# Fitting an antibody to a DUF1828 protein

Our target is a DUF1828 domain-containing protein from Methanomassiliicoccales: MVAGIRSSLSMADVDGMIAEMKEALCPEVSAEEVGKDTYRIHTGYFFQDGDELYIVLRRGENGWVLTDNGHTVMWLSYEDFELTESQMSALTRTPPCSYARYDGGCIWVPIGETDAGGAIRSIVQVILGAADLLYLNRRNARIMPS

Our starting binder is an antibody Fv: VH: QVQLQESGPGLVAPSQSLSITCTVSGFSLTDALLNWVRQPPGKGLEWLGMIQGDILIDYNSALKSRLSISKDNSKSQVFLKMNSLHTDDTARYYCARGLNLFMHYWGQGTTLTVSS VL: DIVLTQSPASLSASVGETVTITCRASGNIERWVAWYQQKQGKSPQLLVYSANRLADGVPSRFSGSGSGTQYSLKINSLQPEDFGSYYCQHNNFESSTFGGGTKLEIK

The predicted pose of the binder on its target:
């Protein structure tokens, strides 16, 4: 029983660390109504300059959609960077990012092929991936994926 | 090469309905951002609405009650419908493909005259 | 909805001159602004997007600038093909609006 108590205390330490890891990796998500059937979603994820990711939940024709409303493209434009179709295609090739669509400067994920949790994970990963291309491009301007 | 071409009835009587078709080529319509814009004779440009993919449609708030945008991906066509036409709806109607938030490619436009 | 006010409504200038057209927004539009050129009888063509980025094939004598509620299109060393109408546009992916236009005529 002493070994079991020590083992249980060791597992309690691990459980505490796992709880801390979950808290850090699964930030508090909240919603703010900003219009009819439109909600700003606060994810606790940020661009490298400290700006929060811009994500809204909107009612579409066939269900709900998470979208950045073009904010990611605009944020990149402040940094004098323009995504290519090839770069976005690479970012959206595999799950969970393959739920995301991109055209016209807008990133969106319909809620239906995946649930809301899959959708928010998808759009956050795509937005952050797009932002990382800016960082790579700045360090090696002669190598531009196309 | 990206191309857009509008087609419509040309002449319509007041109080009736309009349907204009935008036929596109050189890109996949499925996820595309398409805009509708009109220009009355001798006047400026007026945005009518847009459609993103199959799911997001937005309209000019002043005209929203009379407008409908739809599409057929298999035919590469986007449709603008407008009800309860007035002579003030006389204009050239354009469709335009959006890239990076803005209208990079425009059709030639089609003229609608609303007259008795 | 955002209202865009362009000035001047019309402008006469000679080839070789530099002109500036302005667009004032009723609220902060955060550089979500484009400029279009329309020659008589033709479709509009994009000149500038995201306030200051030139569209493909647009000559470098065109430039856009501005922030907040005030934006400008500058045309250095006017050429004969630059005469026509110019429109600013704001788009936030939920609505869009155009300015009233500026007609640029040869003096």
């Amino acid at each position: 029983m002493v070994a079991g108590i020590r083992s249980s205390l060791s597992m309690a330490d691990v459980d505490g660390m796992i709880a801390e890891m979950k808290e850090a990796l699964c930030p508090e998500v909240s919603a703010e109504e900003v219009g009819k059937d439109t909600y700003r979603i606060h994810t606790g994820y940020f661009f490298q300059d400290g700006d929060e990711l811009y994500i809204v939940l909107r009612r579409g024709e066939n269900g709900w959609v998470l979208t950045d409303n073009g904010h990611t493209v605009m944020w990149l434009s402040y940094e004098d960077f323009e995504l290519t179709e090839s770069q976005m295609s690479a970012l959206t090739r595999t799950p969970p990012c393959s739920y995301a669509r991109y055209d016209g400067g807008c990133i969106w994920v319909p809620i239906g092929e995946t649930d809301a949790g899959g959708a928010i994970r998808s759009i956050v990963q795509v937005i952050l991936g797009a932002a990382d291309l800016l960082y790579l491009n700045r360090r090696n301007a002669r190598i531009m994926p196309s | 090469q990206v191309q857009l071409q509008e087609s419509g009835p040309g002449l319509v009587a007041p109080s009736q309905s309009l349907s204009i078709t935008c036929t596109v080529s050189g890109f996949s319509l499925t996820d595309a951002l398409l805009n509708w814009v009109r220009q009355p004779p001798g006047k400026g440009l007026e945005w009518l609405g847009m459609i993103q993919g199959d799911i997001l449609i937005d309209y000019n708030s002043a005209l929203k009650s009379r407008l409908s945008i739809s599409k057929d991906n298999s035919k590469s066509q986007v449709f603008l419908k407008m009800n309860s036409l007035h002579t003030d709806d006389t204009a050239r109607y354009y469709c335009a493909r959006g890239l990076n938030l803005f209208m990079h490619y425009w059709g030639q436009g089609t003229t609608l005259t609303v007259s008795s | 909805d955002i209202v865009l006010t362009q000035s001047p409504a019309s402008l006469s200038a000679s080839v070789g001159e530099t002109v500036t057209i302005t667009c004032r927004a009723s609220g902060n539009i955060e550089r979500w602004v484009a400029w279009y050129q329309q020659k008589q009888g033709k479709s509009p063509q994009l000149l500038v997007y995201s306030a200051n980025r030139l569209a493909d094939g647009v000559p470098s004598r065109f430039s856009g600038s501005g922030s907040g509620t005030q934006y400008s299109l500058k045309i250095n060393s006017l050429q004969p093909e630059d005469f026509g109408s110019y429109y600013c546009q704001h788009n936030n992916f939920e609505s869009s609006t155009f300015g009233g236009g500026t007609k640029l005529e040869i003096k």

H: and L: mark heavy- and light-chain residues, and unprefixed residues belong to the target. Numbering is sequential along each chain. Every structure and binding effect here is computed rather than measured.

Let's look at the site. The heavy chain meets strands bearing Arg58, Val65, Asp103 and Trp108, and loops containing Glu61 and Gly104. The light chain covers a helix bearing Met74 and Tyr78, and reaches the acidic Asp80 and Glu82.

## Trial 1

We begin with L:arginine 53 to lysine, and predicted affinity increases relative to the starting design. In CDR-L2, the arginine forms salt bridges with Asp80 and Glu82. Lysine keeps only the Asp80 bridge, but lies against Ser77 and hydrogen-bonds to its backbone. That closer fit to the helix may outweigh the lost bridge. This variant becomes the current lead.

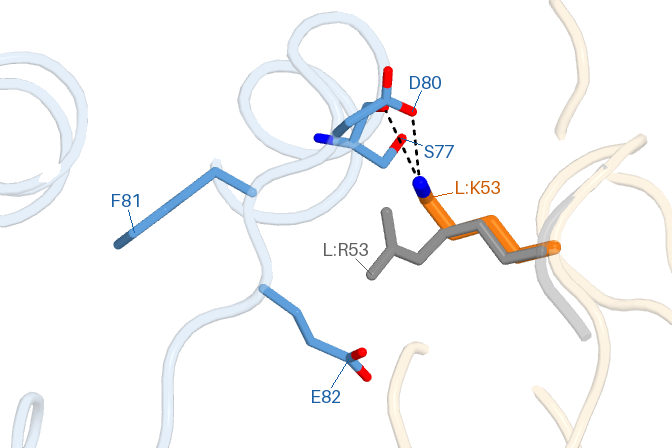
L:arginine 53 to lysine near Ser77, Asp80 and Glu82, with the old side chain gray, the new one orange and target residues blue. Each close-up shows one of several predicted models, with close polar atoms joined by dashes; only those that persist from model to model count as bonds in the text.

## Trial 2

Next comes H:leucine 33 to glutamine, and the predicted consequence for complex formation is a loss. This CDR-H1 leucine rests on Gly104 while its backbone hydrogen-bonds to Asp103. The more polar glutamine loses both interactions and only grazes Asp103, which plausibly explains the decline. We keep leucine.

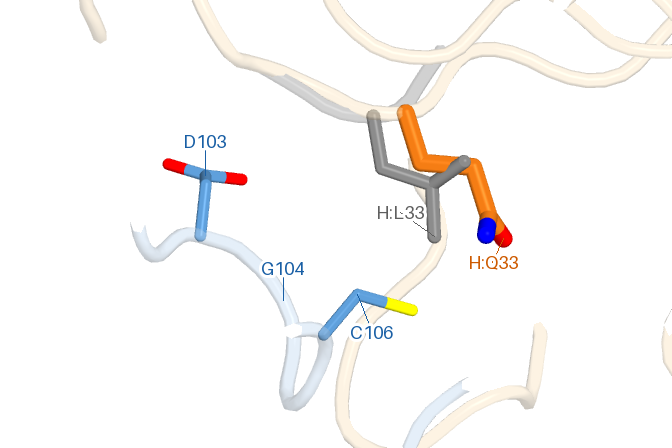
H:leucine 33 to glutamine beside Asp103, Gly104 and Cys106.

## Trial 3

Placed together in the current lead, H:glycine 98 to aspartate and H:leucine 101 to glycine shift predicted binding very unfavorably. In CDR-H3, H:Gly98 sits near Asp103, while H:Leu101 nestles against Gly70, Met74 and Gly105 and shares a backbone hydrogen bond with Gly104. The variant cannot be placed reliably on the target. Charge repulsion and lost hydrophobic packing are both plausible causes, and we cannot separate them. Neither mutation stays.

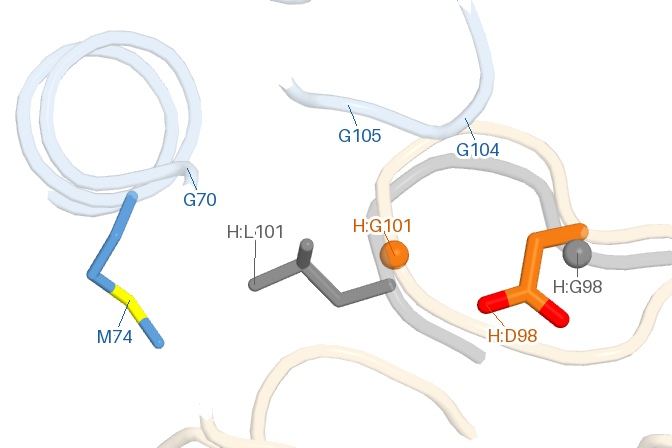
H:glycine 98 to aspartate and H:leucine 101 to glycine, with Gly70, Met74, Gly104 and Gly105.

## Trial 4

Under L:phenylalanine 93 to proline, the interface is expected to become much weaker. The aromatic ring in CDR-L3 lies against Asn69 and Cys106. With proline, no dependable binding arrangement emerges. Proline removes that broad surface and restricts the backbone, and either could be responsible. Phenylalanine remains.

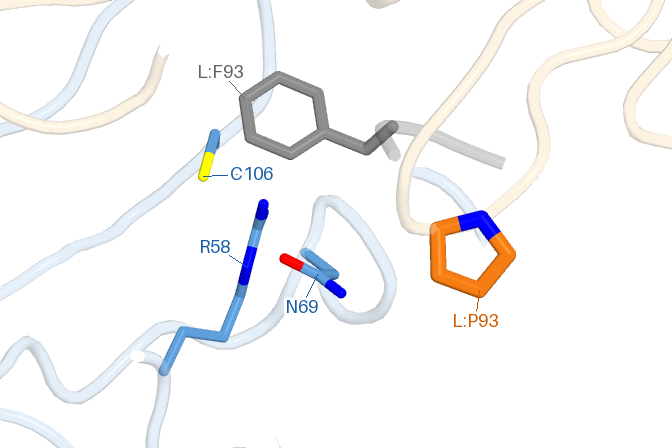
L:phenylalanine 93 to proline, laid onto the earlier design's pose near Arg58, Asn69 and Cys106.

## Trial 5

Following H:isoleucine 55 to leucine, predicted affinity falls far below that of the current lead. This CDR-H2 isoleucine touches Gly60 and Val65 and makes a backbone hydrogen bond with Glu61. Leucine keeps the bond and Val65, but trades Gly60 for Asn62 and Pro110. Elsewhere, H:Leu33 loses its bond to Asp103, while L:Phe93 gains one to Arg58. The two side chains are isomers, so shape seems to matter here. We retain isoleucine.

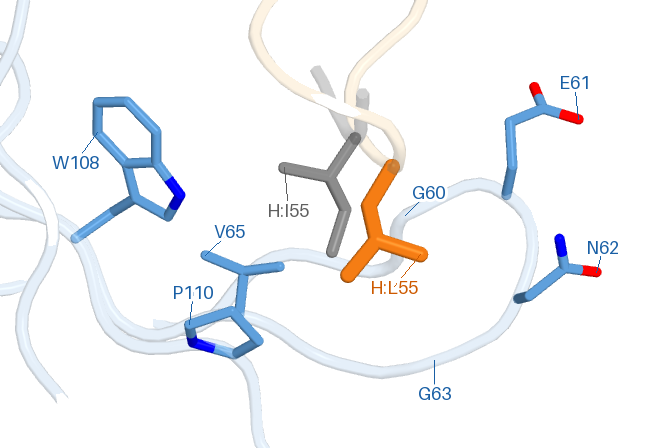
H:isoleucine 55 to leucine among Gly60, Glu61, Asn62, Val65 and Pro110.

## Trial 6

Now pair H:isoleucine 55 to valine with L:glutamate 94 to phenylalanine, and the computed effect on complex formation is a large loss. The shorter valine holds Glu61 and Val65 but no longer reaches Gly60. In CDR-L3, glutamate makes a salt bridge with Arg58 and a hydrogen bond with Asn69, whereas phenylalanine merely leans on Thr38. This trial cannot apportion the damage, and both mutations are dropped.

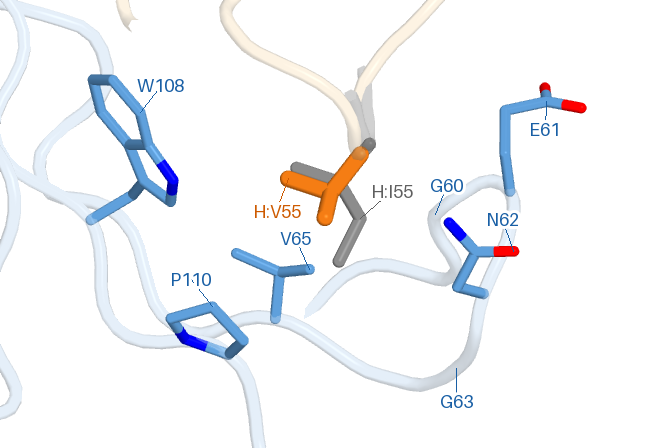
H:isoleucine 55 to valine, with Gly60, Glu61 and Val65.

## Trial 7

H:isoleucine 55 to phenylalanine, introduced into the current lead, shifts predicted binding unfavorably. The ring contacts Asn62, Val65 and Pro110, the Glu61 bond survives, and H:Asp54 gains a backbone bond to Asn62. Notice that all three replacements give up Gly60, suggesting that this close fit matters. The contacts do not settle why phenylalanine costs less than leucine. Isoleucine stays.

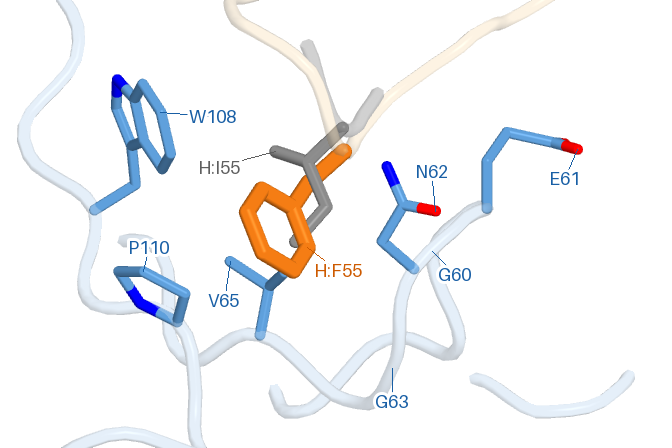
H:isoleucine 55 to phenylalanine near Gly60, Asn62, Val65 and Pro110.

## Trial 8

With L:serine 50 to isoleucine, the modelled interface becomes stronger. The CDR-L2 serine touches Met74, and isoleucine extends that contact to Ser77. L:Phe93 also gains a backbone hydrogen bond to Arg58. A larger nonpolar side chain probably covers the helix and its greasy methionine better. We carry L:Ile50 into the current lead, alongside L:Lys53.

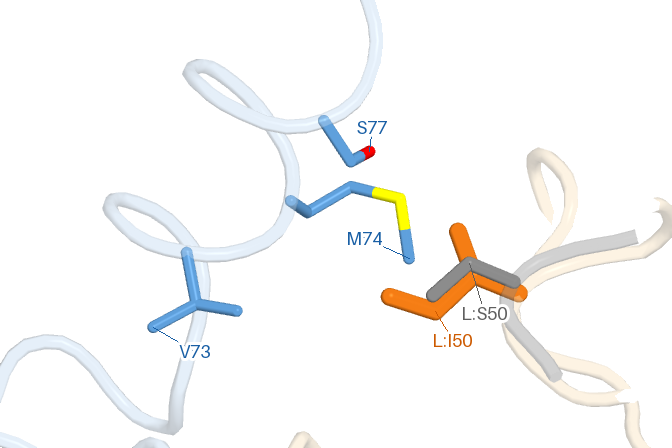
L:serine 50 to isoleucine beside Val73, Met74 and Ser77.

## Trial 9

After H:leucine 33 to isoleucine, predicted affinity decreases sharply against the current lead. Leucine supplies the Asp103 backbone bond and the Gly104 contact, but the isoleucine variant yields no trustworthy complex. Branching next to the backbone may crowd this tight spot, though we have no contacts to confirm that. The mutation is set aside.

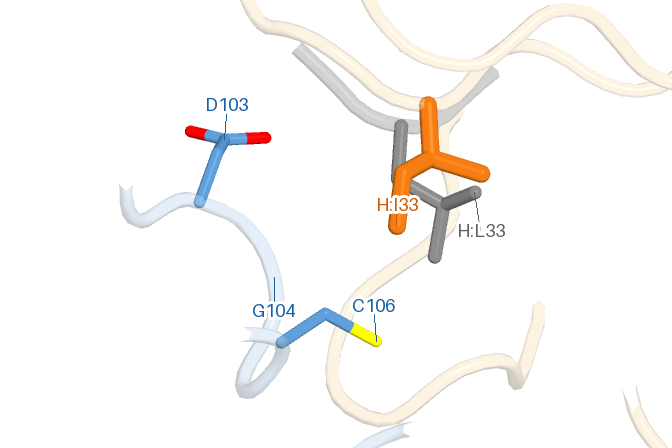
H:leucine 33 to isoleucine near Asp103, Gly104 and Cys106.

## Trial 10

Take H:arginine 97 to alanine together with L:glutamate 94 to isoleucine, and the forecast for complex formation is a heavy loss. H:Arg97, in CDR-H3, pairs with Asp103, and L:Glu94 pairs with Arg58. Neither replacement can form a salt bridge, and the binder finds no convincing position. Lost charge pairing is a likely cause, although we cannot say which site matters more. Both original residues remain.

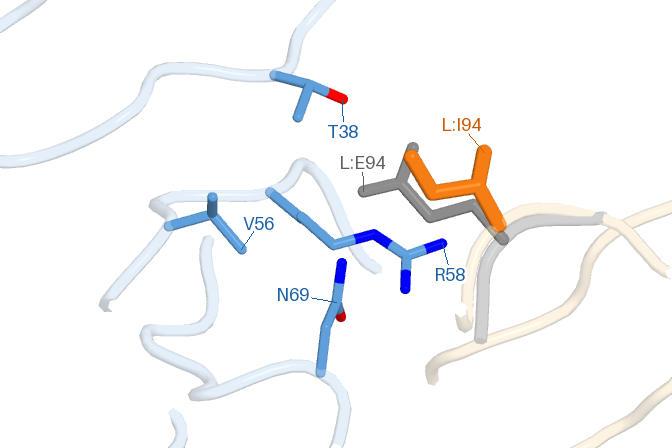
L:glutamate 94 to isoleucine, laid onto the earlier design's pose near Thr38, Arg58 and Asn69.

## Trial 11

Putting L:tyrosine 49 to proline into the current lead moves predicted binding strongly in the unfavorable direction. This framework tyrosine hydrogen-bonds to Glu82, while proline makes no lasting contact. Some contacts appear elsewhere, but H:Gln52 loses its bond to the Asp103 backbone, and H:Leu101 leaves Gly70 and Val73. Such distant changes suggest that proline disturbs how the whole antibody sits. We keep tyrosine.

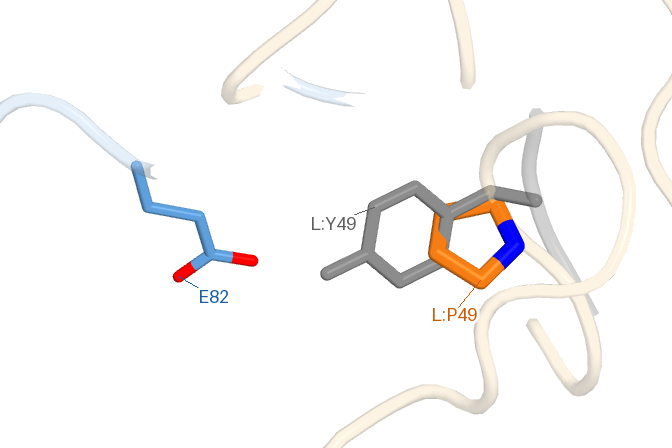
L:tyrosine 49 to proline beside Glu82.

## Trial 12

Under L:glutamate 94 to phenylalanine, this time alone, the interface is predicted to weaken. The ring lies against Thr38, Arg58 and Asn69, but the salt bridge and hydrogen bond are gone. Packing apparently cannot replace a carboxylate here, which fits both earlier variants at this position. Glutamate stays.

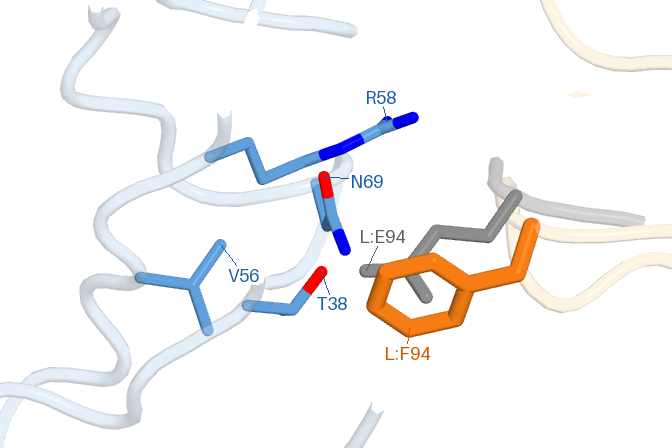
L:glutamate 94 to phenylalanine among Thr38, Val56, Arg58 and Asn69.

## Trial 13

Following H:alanine 32 to proline, computed affinity drops steeply relative to the current lead. Alanine only brushes Asp103, yet proline leaves the complex without a reliable arrangement. So slight a contact does not explain the result. Proline may instead distort CDR-H1, where neighboring H:Leu33 bonds to Asp103. Alanine is retained.

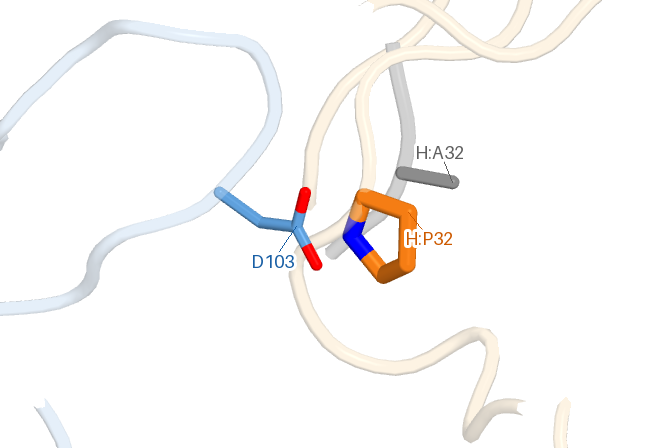
H:alanine 32 to proline near Asp103.

## Trial 14

We combine H:leucine 33 to glutamine with L:glutamate 30 to glycine, and the predicted consequence for complex formation is a gain. Glutamine gives up Gly104 but this time preserves the backbone bond to Asp103. In CDR-L1, glutamate only skims Met74 and Tyr78, and glycine skims just Tyr78. Neighboring L:Arg31 now settles against Met74, while L:Phe93 loses its bond to Arg58.

Glycine may let the loop fit the helix better. Remember, though, that glutamine alone fared worse in an earlier lead, and glycine is never tested alone, so the credit belongs to the pair. Both join the current lead.

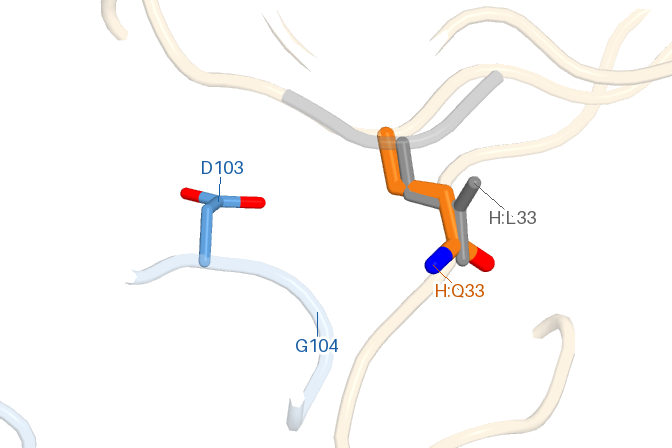
H:leucine 33 to glutamine beside Asp103 and Gly104.

## Trial 15

H:isoleucine 57 to threonine, placed in the current lead, leaves predicted binding about where it was. Both residues rest against Glu61 from CDR-H2. Threonine adds a hydrogen bond to it, and L:Lys53 gains a salt bridge with Glu82. These polar contacts may only repay the cost of shedding water. We stay with isoleucine.

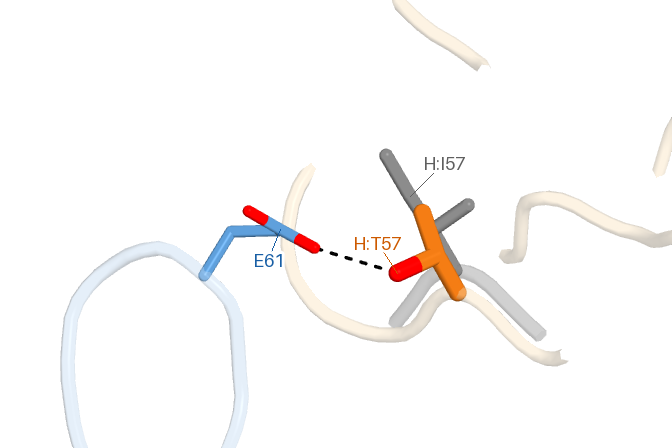
H:isoleucine 57 to threonine beside Glu61.

## What this target asks of a binder

The best design overall comes from trial 14 and carries H:Gln33, L:Gly30, L:Ile50 and L:Lys53: VH: QVQLQESGPGLVAPSQSLSITCTVSGFSLTDAQLNWVRQPPGKGLEWLGMIQGDILIDYNSALKSRLSISKDNSKSQVFLKMNSLHTDDTARYYCARGLNLFMHYWGQGTTLTVSS VL: DIVLTQSPASLSASVGETVTITCRASGNIGRWVAWYQQKQGKSPQLLVYIANKLADGVPSRFSGSGSGTQYSLKINSLQPEDFGSYYCQHNNFESSTFGGGTKLEIK

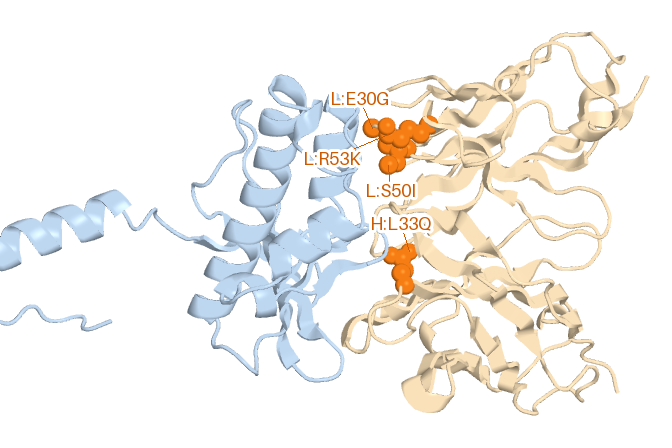
The final complex, with the target pale blue, the binder pale orange and side chains that differ from the start as orange spheres.

Its interface is modelled with confidence, and its predicted binding is far better than at the start.

The predictions favor nonpolar cover for the helix around Met74, supplied by L:Ile50, L:Trp32 and H:Leu101. They favor isoleucine at H:55, against Gly60 and Val65, and the aromatic L:Phe93 against Asn69 and Cys106. Around these sit polar partners: L:Glu94 and H:Asp58 for Arg58, H:Arg97 and the backbone of H:33 for Asp103, and L:Tyr49 for Glu82. Several are retained contacts whose individual worth remains untested.

Lysine is preferred to arginine at L:53, although it holds no steady contact in the final model. Glutamine at H:33 is supported only alongside L:Gly30, and H:57 accepts isoleucine or threonine.

The predictions argue against proline at H:32, L:49 or L:93, isoleucine at H:33, and hydrophobic replacements for L:Glu94. They also discourage reshaping H:Ile55, even into its isomer.